# Designing a Minibinder for a Nuclear Transport Factor 2 Family Protein

The target was a nuclear transport factor 2 family protein from Bradyrhizobium.

Target sequence: MLKALFASASLAALALATPARAQEAKHDAEKLAVAYQDCVGKHDAACVASLYSKEGVQINPGGVFSDLKATYEKSFKDGTDHIVIRVSHVQPLSNDLVVADGDTDIFIKNDKGETKKVTMF

Starting binder: MNEKFKFAFIIDKKDGGTYTLALNIFSGPLDSEDEIKEFEEMIKKQLESKDENGEEIFKVVPKFLFPI

Computed backbone of the complex, before any changes:
Amino acid sequence: MLKALFASASLAALALATPARAQEAKHDAEKLAVAYQDCVGKHDAACVASLYSKEGVQINPGGVFSDLKATYEKSFKDGTDHIVIRVSHVQPLSNDLVVADGDTDIFIKNDKGETKKVTMF
Amino acid sequence: MNEKFKFAFIIDKKDGGTYTLALNIFSGPLDSEDEIKEFEEMIKKQLESKDENGEEIFKVVPKFLFPI
């Protein structure tokens, strides 16, 4: 009774996206990730903070951090050297919001001047 | 499997094309169920933030997108 309907419905669902909007969102998210990496690599806390919205925050297992300049100043003082961001997925959620997610490598310079990848938070 | 940090950017695309981070969420591996639950609750609380009109800022964000 319902068996013949399944294949046709699945194919029709693939036609809903606006490919130009999705590609635009991906380019924009990757551009922001590049800017973030550049600001961090320069050890410029004000630069990193300027990439956030006025009420933007960082969330990590240590808490929610809203004083972004101070947060990144401490990070650089604690030895953060550079970061690599690899964007895996970008999803436009509305006209105003995009979500990007993926993997990141965080590199710290130790007292001997050696750069090492962080493996635990 | 658990050797990499994960991140999520929630990006605000205001009129005029300026792109800013509304949220930057990241973590390394979390081994304890208590740590995972605490981090998830922290994220959920932040996603329930409201603007000056009392409307949820992130109501369109799926709560299950973030890698832990």

Every structure and binding outcome here was predicted by computation rather than measured.

## The first strand's aromatic residues

The first step changed the binder from F to N at position 5, F to L at 9 and F to M at 64, and predicted binding was reduced. F5 had lain against target T104, I106 and V118 through F121, whereas the small, polar N5 packed only against T119. L9 lost the ring's contacts with target A33, Y36 and I85. Both kept their backbone hydrogen bonds, suggesting that strand pairing alone was insufficient. The starting binder remained the parent sequence, as it would until a step improved on it.

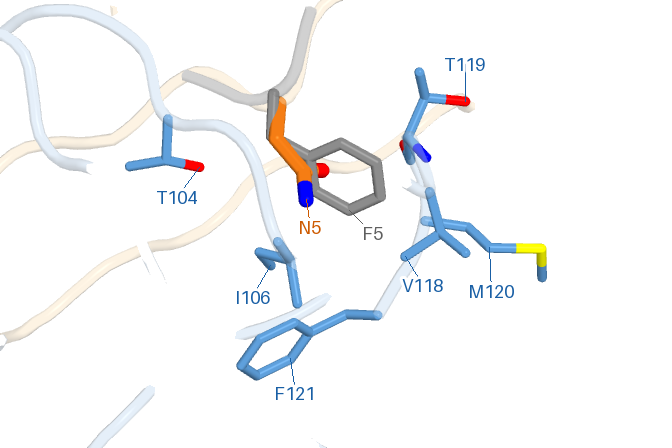
F to N at position 5 near target T104, I106 and V118 through F121, with the old side chain gray, the new orange and target residues blue. Here and below, any dashes link polar atoms that lie close in one sampled model; a bond that most other predictions lack is treated as absent in the text.

Changing F to L at positions 5 and 9, with L to I at 21, was predicted to be deleterious. Though hydrophobic, L5 packed only against target I106 and F121, and L9 again lost its packing. I21 kept its contacts and added target L51, so the missing rings were the likelier cause.

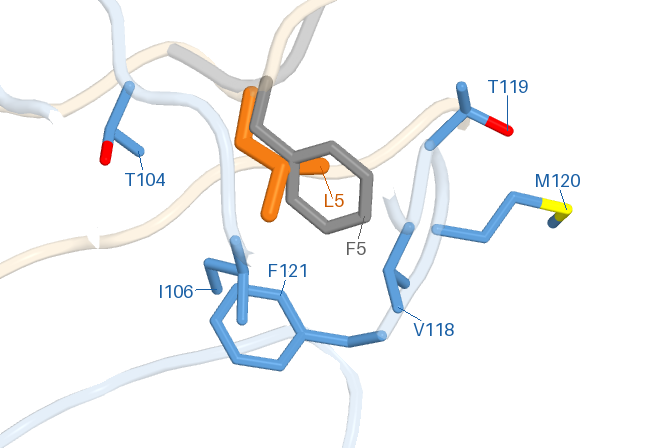
F to L at position 5 near target T104, I106 and V118 through F121.

With I to T at position 57 and F to M at 64, the binder was less likely to bind, by the model. Binder I57 had only grazed target L97, and neither new residue made a lasting contact, leaving the result without a clear explanation.

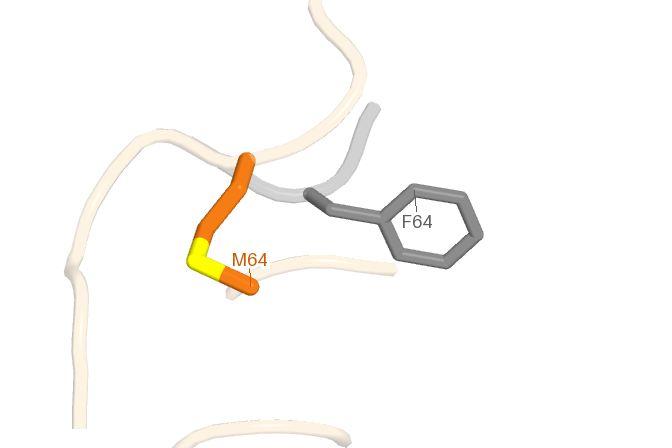
F to M at position 64, with no target residue close enough to draw.

The next step combined F to I at position 5, F to H at 7 and L to V at 21, and reduced predicted binding. I5 merely brushed target F121. The more polar H7 traded the patch around target I85 and V87 for T104 and F121, while the shorter V21 no longer reached target Y36. Each gave up hydrophobic contact.

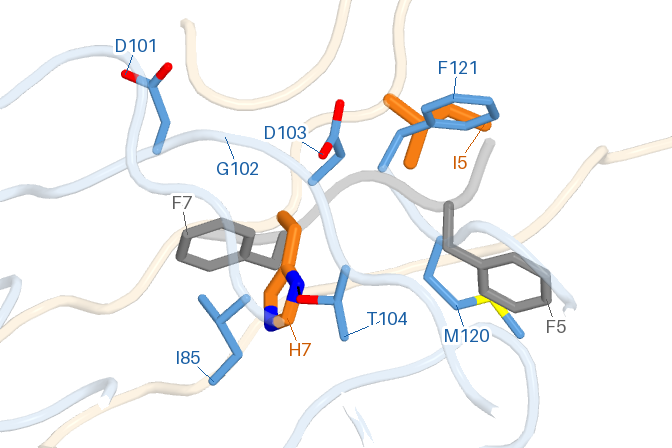
F to H at position 7 and F to I at 5 near target I85, D101 through T104, M120 and F121.

## The second strand and its neighbors

Changing I to T at position 10, K to M at 13 and N to L at 24 was predicted to be strongly deleterious. Binder N24 had hydrogen-bonded to target Y36 and Y52, which leucine's hydrocarbon side chain could only pack against. M13 lost the backbone bond to target D96, while position 10 stayed peripheral. Either polar loss could have contributed.

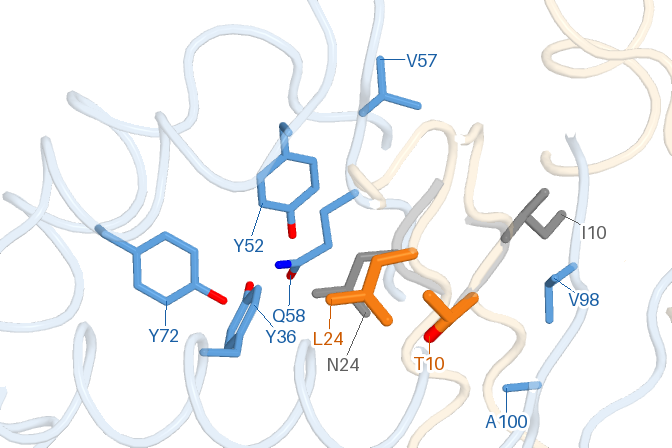
N to L at position 24 and I to T at 10 near target Y36, Y52, V57, Q58 and V98.

Predicted binding fell sharply with Y to H at position 19, S to I at 27 and P to E at 29. H19 preserved the hydrogen bond to target D28, and I27 lost contact with target P61. These modest differences hardly explained the drop, although removing a proline may have loosened the binder's loop.

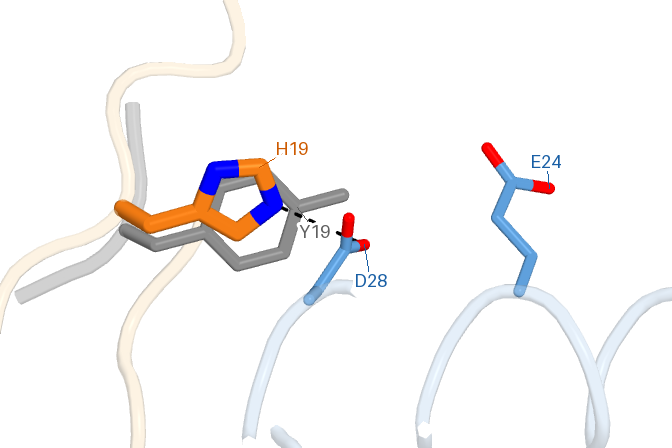
Y to H at position 19 near target E24 and D28.

F to N at position 5, paired with I to D at 25, made the binder much less likely to bind, by the model. No reliable bound arrangement emerged. Besides removing the F5 ring, the step put a charge where binder I25 had met the hydrophobic target I59, probably a poor match.

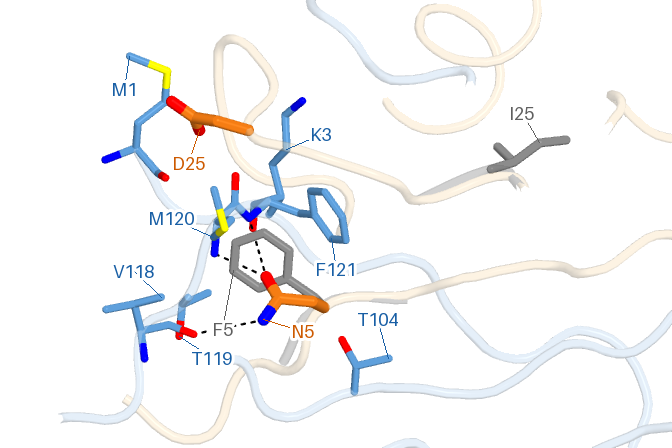
F to N at position 5 and I to D at 25, with target residues including T104 and V118 through F121.

The pair K to R at position 13 and I to V at 25 greatly reduced predicted binding. R13 added a salt bridge to target E24, and V25 still touched target I59. Elsewhere, binder S27 and L30 left target P61, and binder I11 lost packing against target V98. Even conservative changes apparently disturbed the wider fit.

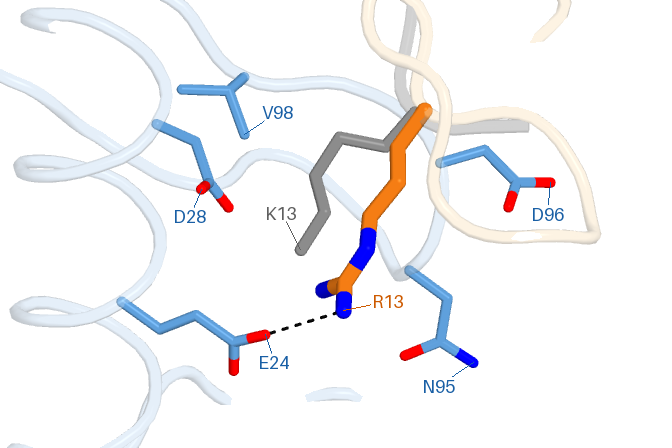
K to R at position 13 near target E24, D28 and D96.

## The first strand, helix and loops

Changing F to L at position 5 and I to W at 10 was predicted to be deleterious. The bulky W10 settled against target L97 and V99, but L5 packed only against target I106 and M120. Once more, a smaller side chain covered less of the surface that F5 had spanned.

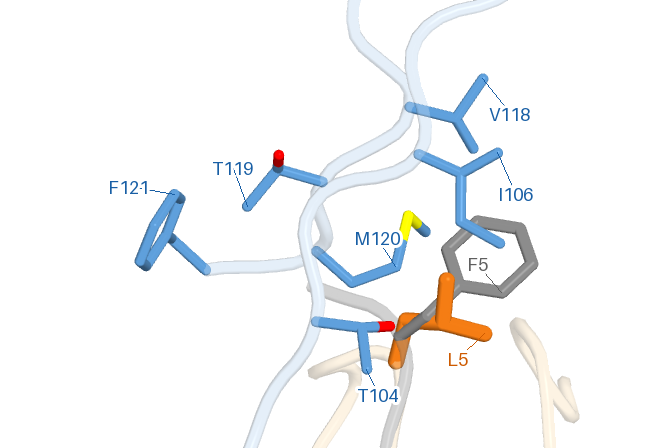
F to L at position 5 near target T104, I106 and V118 through F121.

With F to L at position 7 and Q to I at 46, predicted binding was greatly reduced. The binder shifted on the target. L7 kept target I85 and gained T104 but lost packing against R86, V87 and D101 through D103, while I46 lost the glutamine's contacts with target V57 and I59. Either loss might have unsettled the pose.

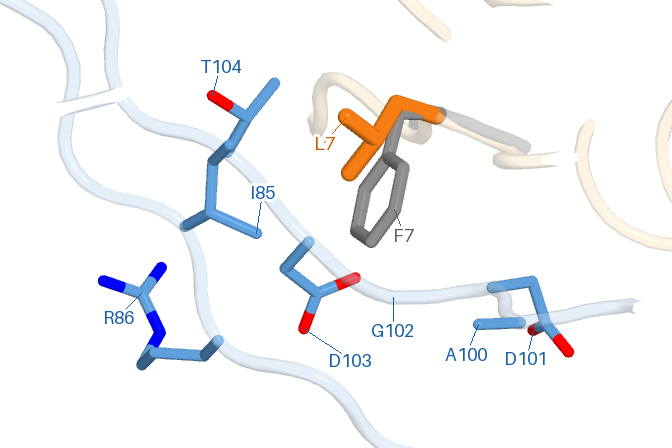
F to L at position 7 near target I85, R86 and A100 through T104.

The binder was far less likely to bind, by the model, after F to K at position 39 and P to S at 62. Its placement became uncertain. Helix residue F39 had covered target I59, N60 and P61, and binder P62 had rested on target L93. Charged and polar replacements probably suited these largely nonpolar surfaces poorly, and may have weakened the fold.

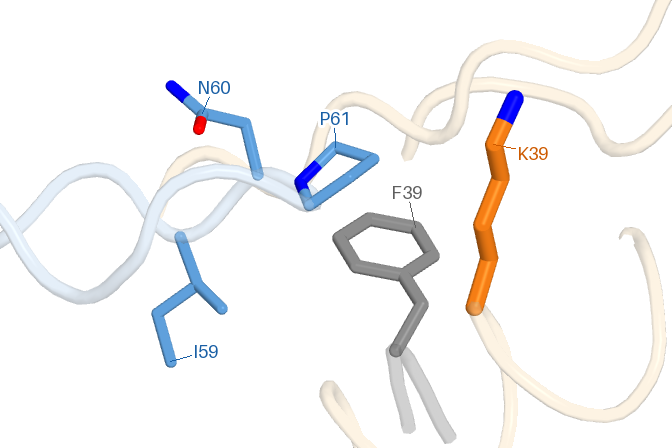
F to K at position 39 near target I59, N60 and P61.

Changing D to F at position 12, L to M at 30 and V to I at 60 reduced predicted binding. F12 gained packing against target L97, but M30 drew back from target P61, and I60 only skimmed target L93 where valine had met L93 and S94. The loop losses may have outweighed the gain.

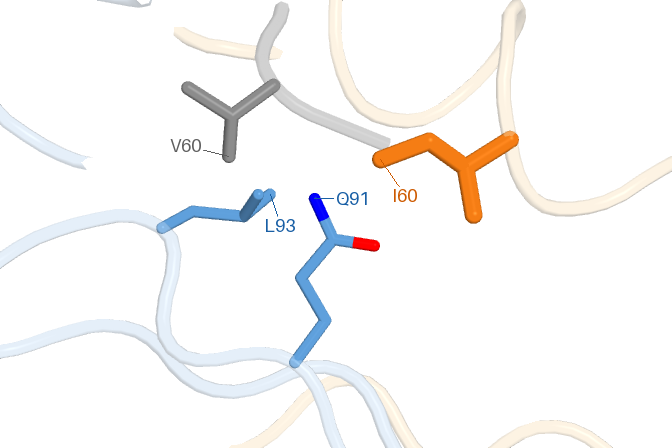
V to I at position 60 near target Q91 and L93, with the old binder overlaid on the new pose.

## Along target D101 to D105

K to R at position 6, with S to V at 27, was predicted to be deleterious. R6 moved the salt bridge from target D103 to D101 and hydrogen-bonded to the G102 backbone, while V27 still met target P61. These contacts did not explain the decline.

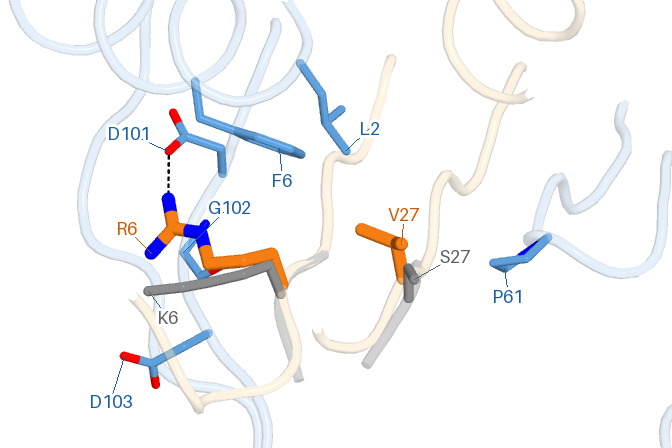
K to R at position 6 and S to V at 27 near target P61 and D101 through D103.

Predicted binding was also reduced by K to T at position 4 and K to S at 6. T4 removed a likely repulsion with target R86, but S6 lost the salt bridge to target D103. Short, uncharged side chains barely reached this acidic stretch, which seemed to favor long, positive ones.

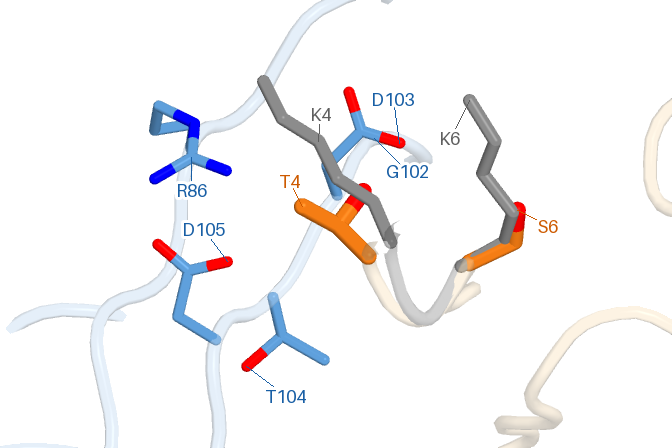
K to T at position 4 and K to S at 6 near target R86 and G102 through D105.

Changing F to W at position 7 and I to F at 11 left the binder less likely to bind, by the model. W7 added contacts with target A100 and T104, plus hydrogen bonds to the target backbone, and F11 reached target D28. However, binder F5 lost target T119 and F121, and binder K6 lost its salt bridge. The larger rings may have displaced their neighbors.

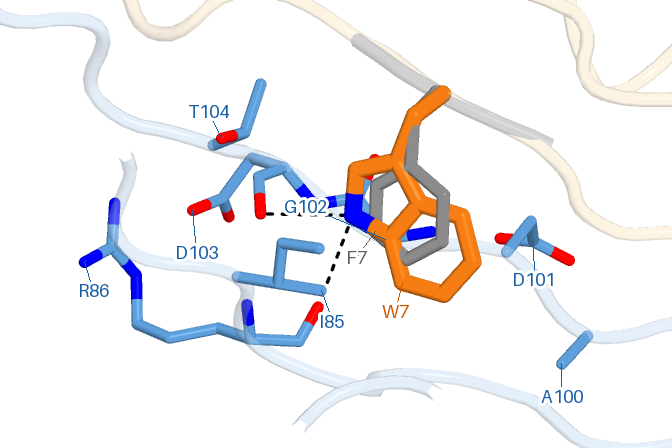
F to W at position 7 near target I85, R86 and A100 through T104.

## The target edge from Y52 to I59

L to R at position 23, together with F to M at 64, was predicted to be beneficial. R23 packed against target V57, which leucine had only grazed, perhaps using the long nonpolar stem of arginine. M64 lightly touched target Q91 and L93. Since M64 had also appeared in unsuccessful steps, R23 was the likelier contributor, though it was not tested alone. Both changes entered the parent sequence.

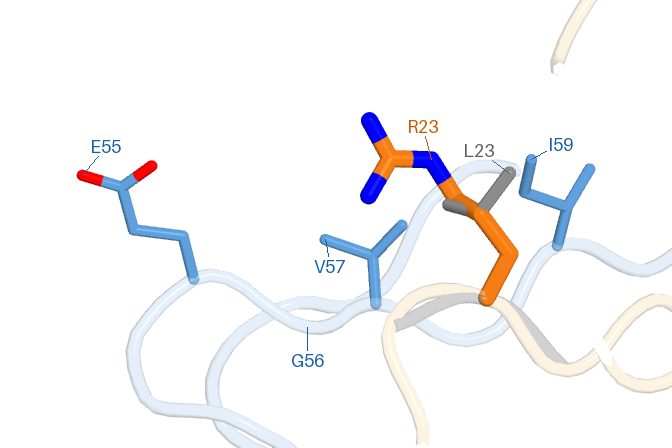
L to R at position 23 near target E55, G56, V57 and I59.

On this new parent sequence, K to R at position 6, D to V at 12 and L to I at 21 improved predicted binding. R6 paired with target D101 instead of D103. V12 removed a negative charge near target D96, possibly easing repulsion. I21 kept the packing against target L32, Y36 and Y52 and restored a backbone hydrogen bond to S53. R6 and I21 had each featured in a predicted decline, so their value may have depended on context. All three changes were kept.

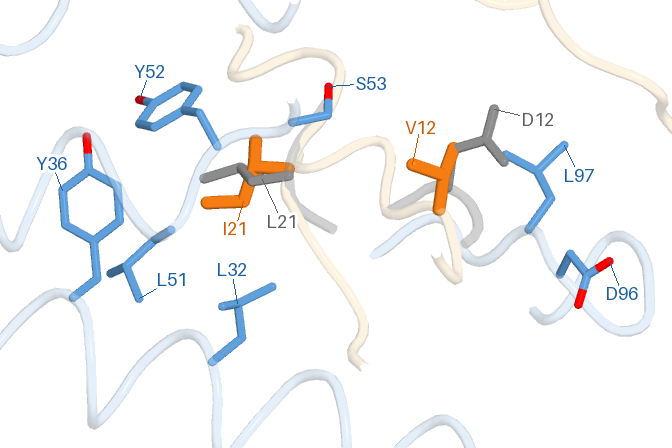
L to I at position 21 and D to V at 12 near target L32, Y36, Y52, S53, D96 and L97.

## What the predictions favor

That step gave the best design, with a confidently modelled interface and predicted binding greatly improved over the start.

Final binder: MNEKFRFAFIIVKKDGGTYTIARNIFSGPLDSEDEIKEFEEMIKKQLESKDENGEEIFKVVPKMLFPI

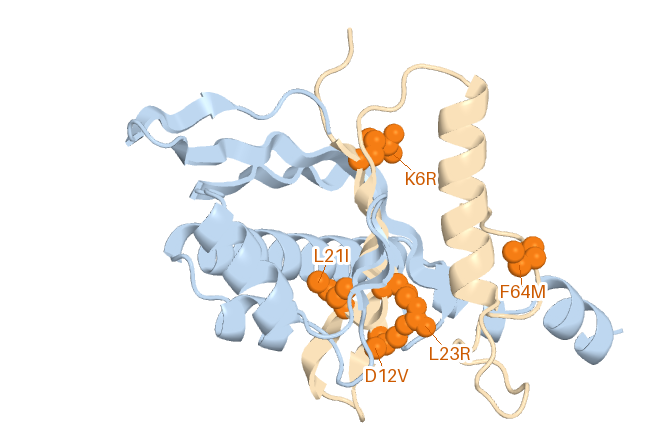
The final complex, with the target pale blue, the binder pale orange and side chains differing from the start as orange spheres.

The predictions favored two binder strands paired through their backbones with the target, one along D96 to T104 and the other along L51 to I59. Phenylalanines at binder positions 5, 7 and 9 covered the target patches around I106 and F121, I85 and V87, and A33 and Y36, respectively. Medium-sized aliphatic side chains at binder positions 11 and 21 met target L32, while binder N24 supplied hydrogen bonds to target Y36 and Y52. The favored combination also had a positive residue at binder position 6 facing the target's aspartates, uncharged V12 and long-reaching R23.

Because changes always came in groups, the warnings remain inferences. The predictions argued against replacing those three phenylalanines, making binder position 24 nonpolar, putting charges at 25 or 39 beside target I59, and adding bulk merely to gain contacts.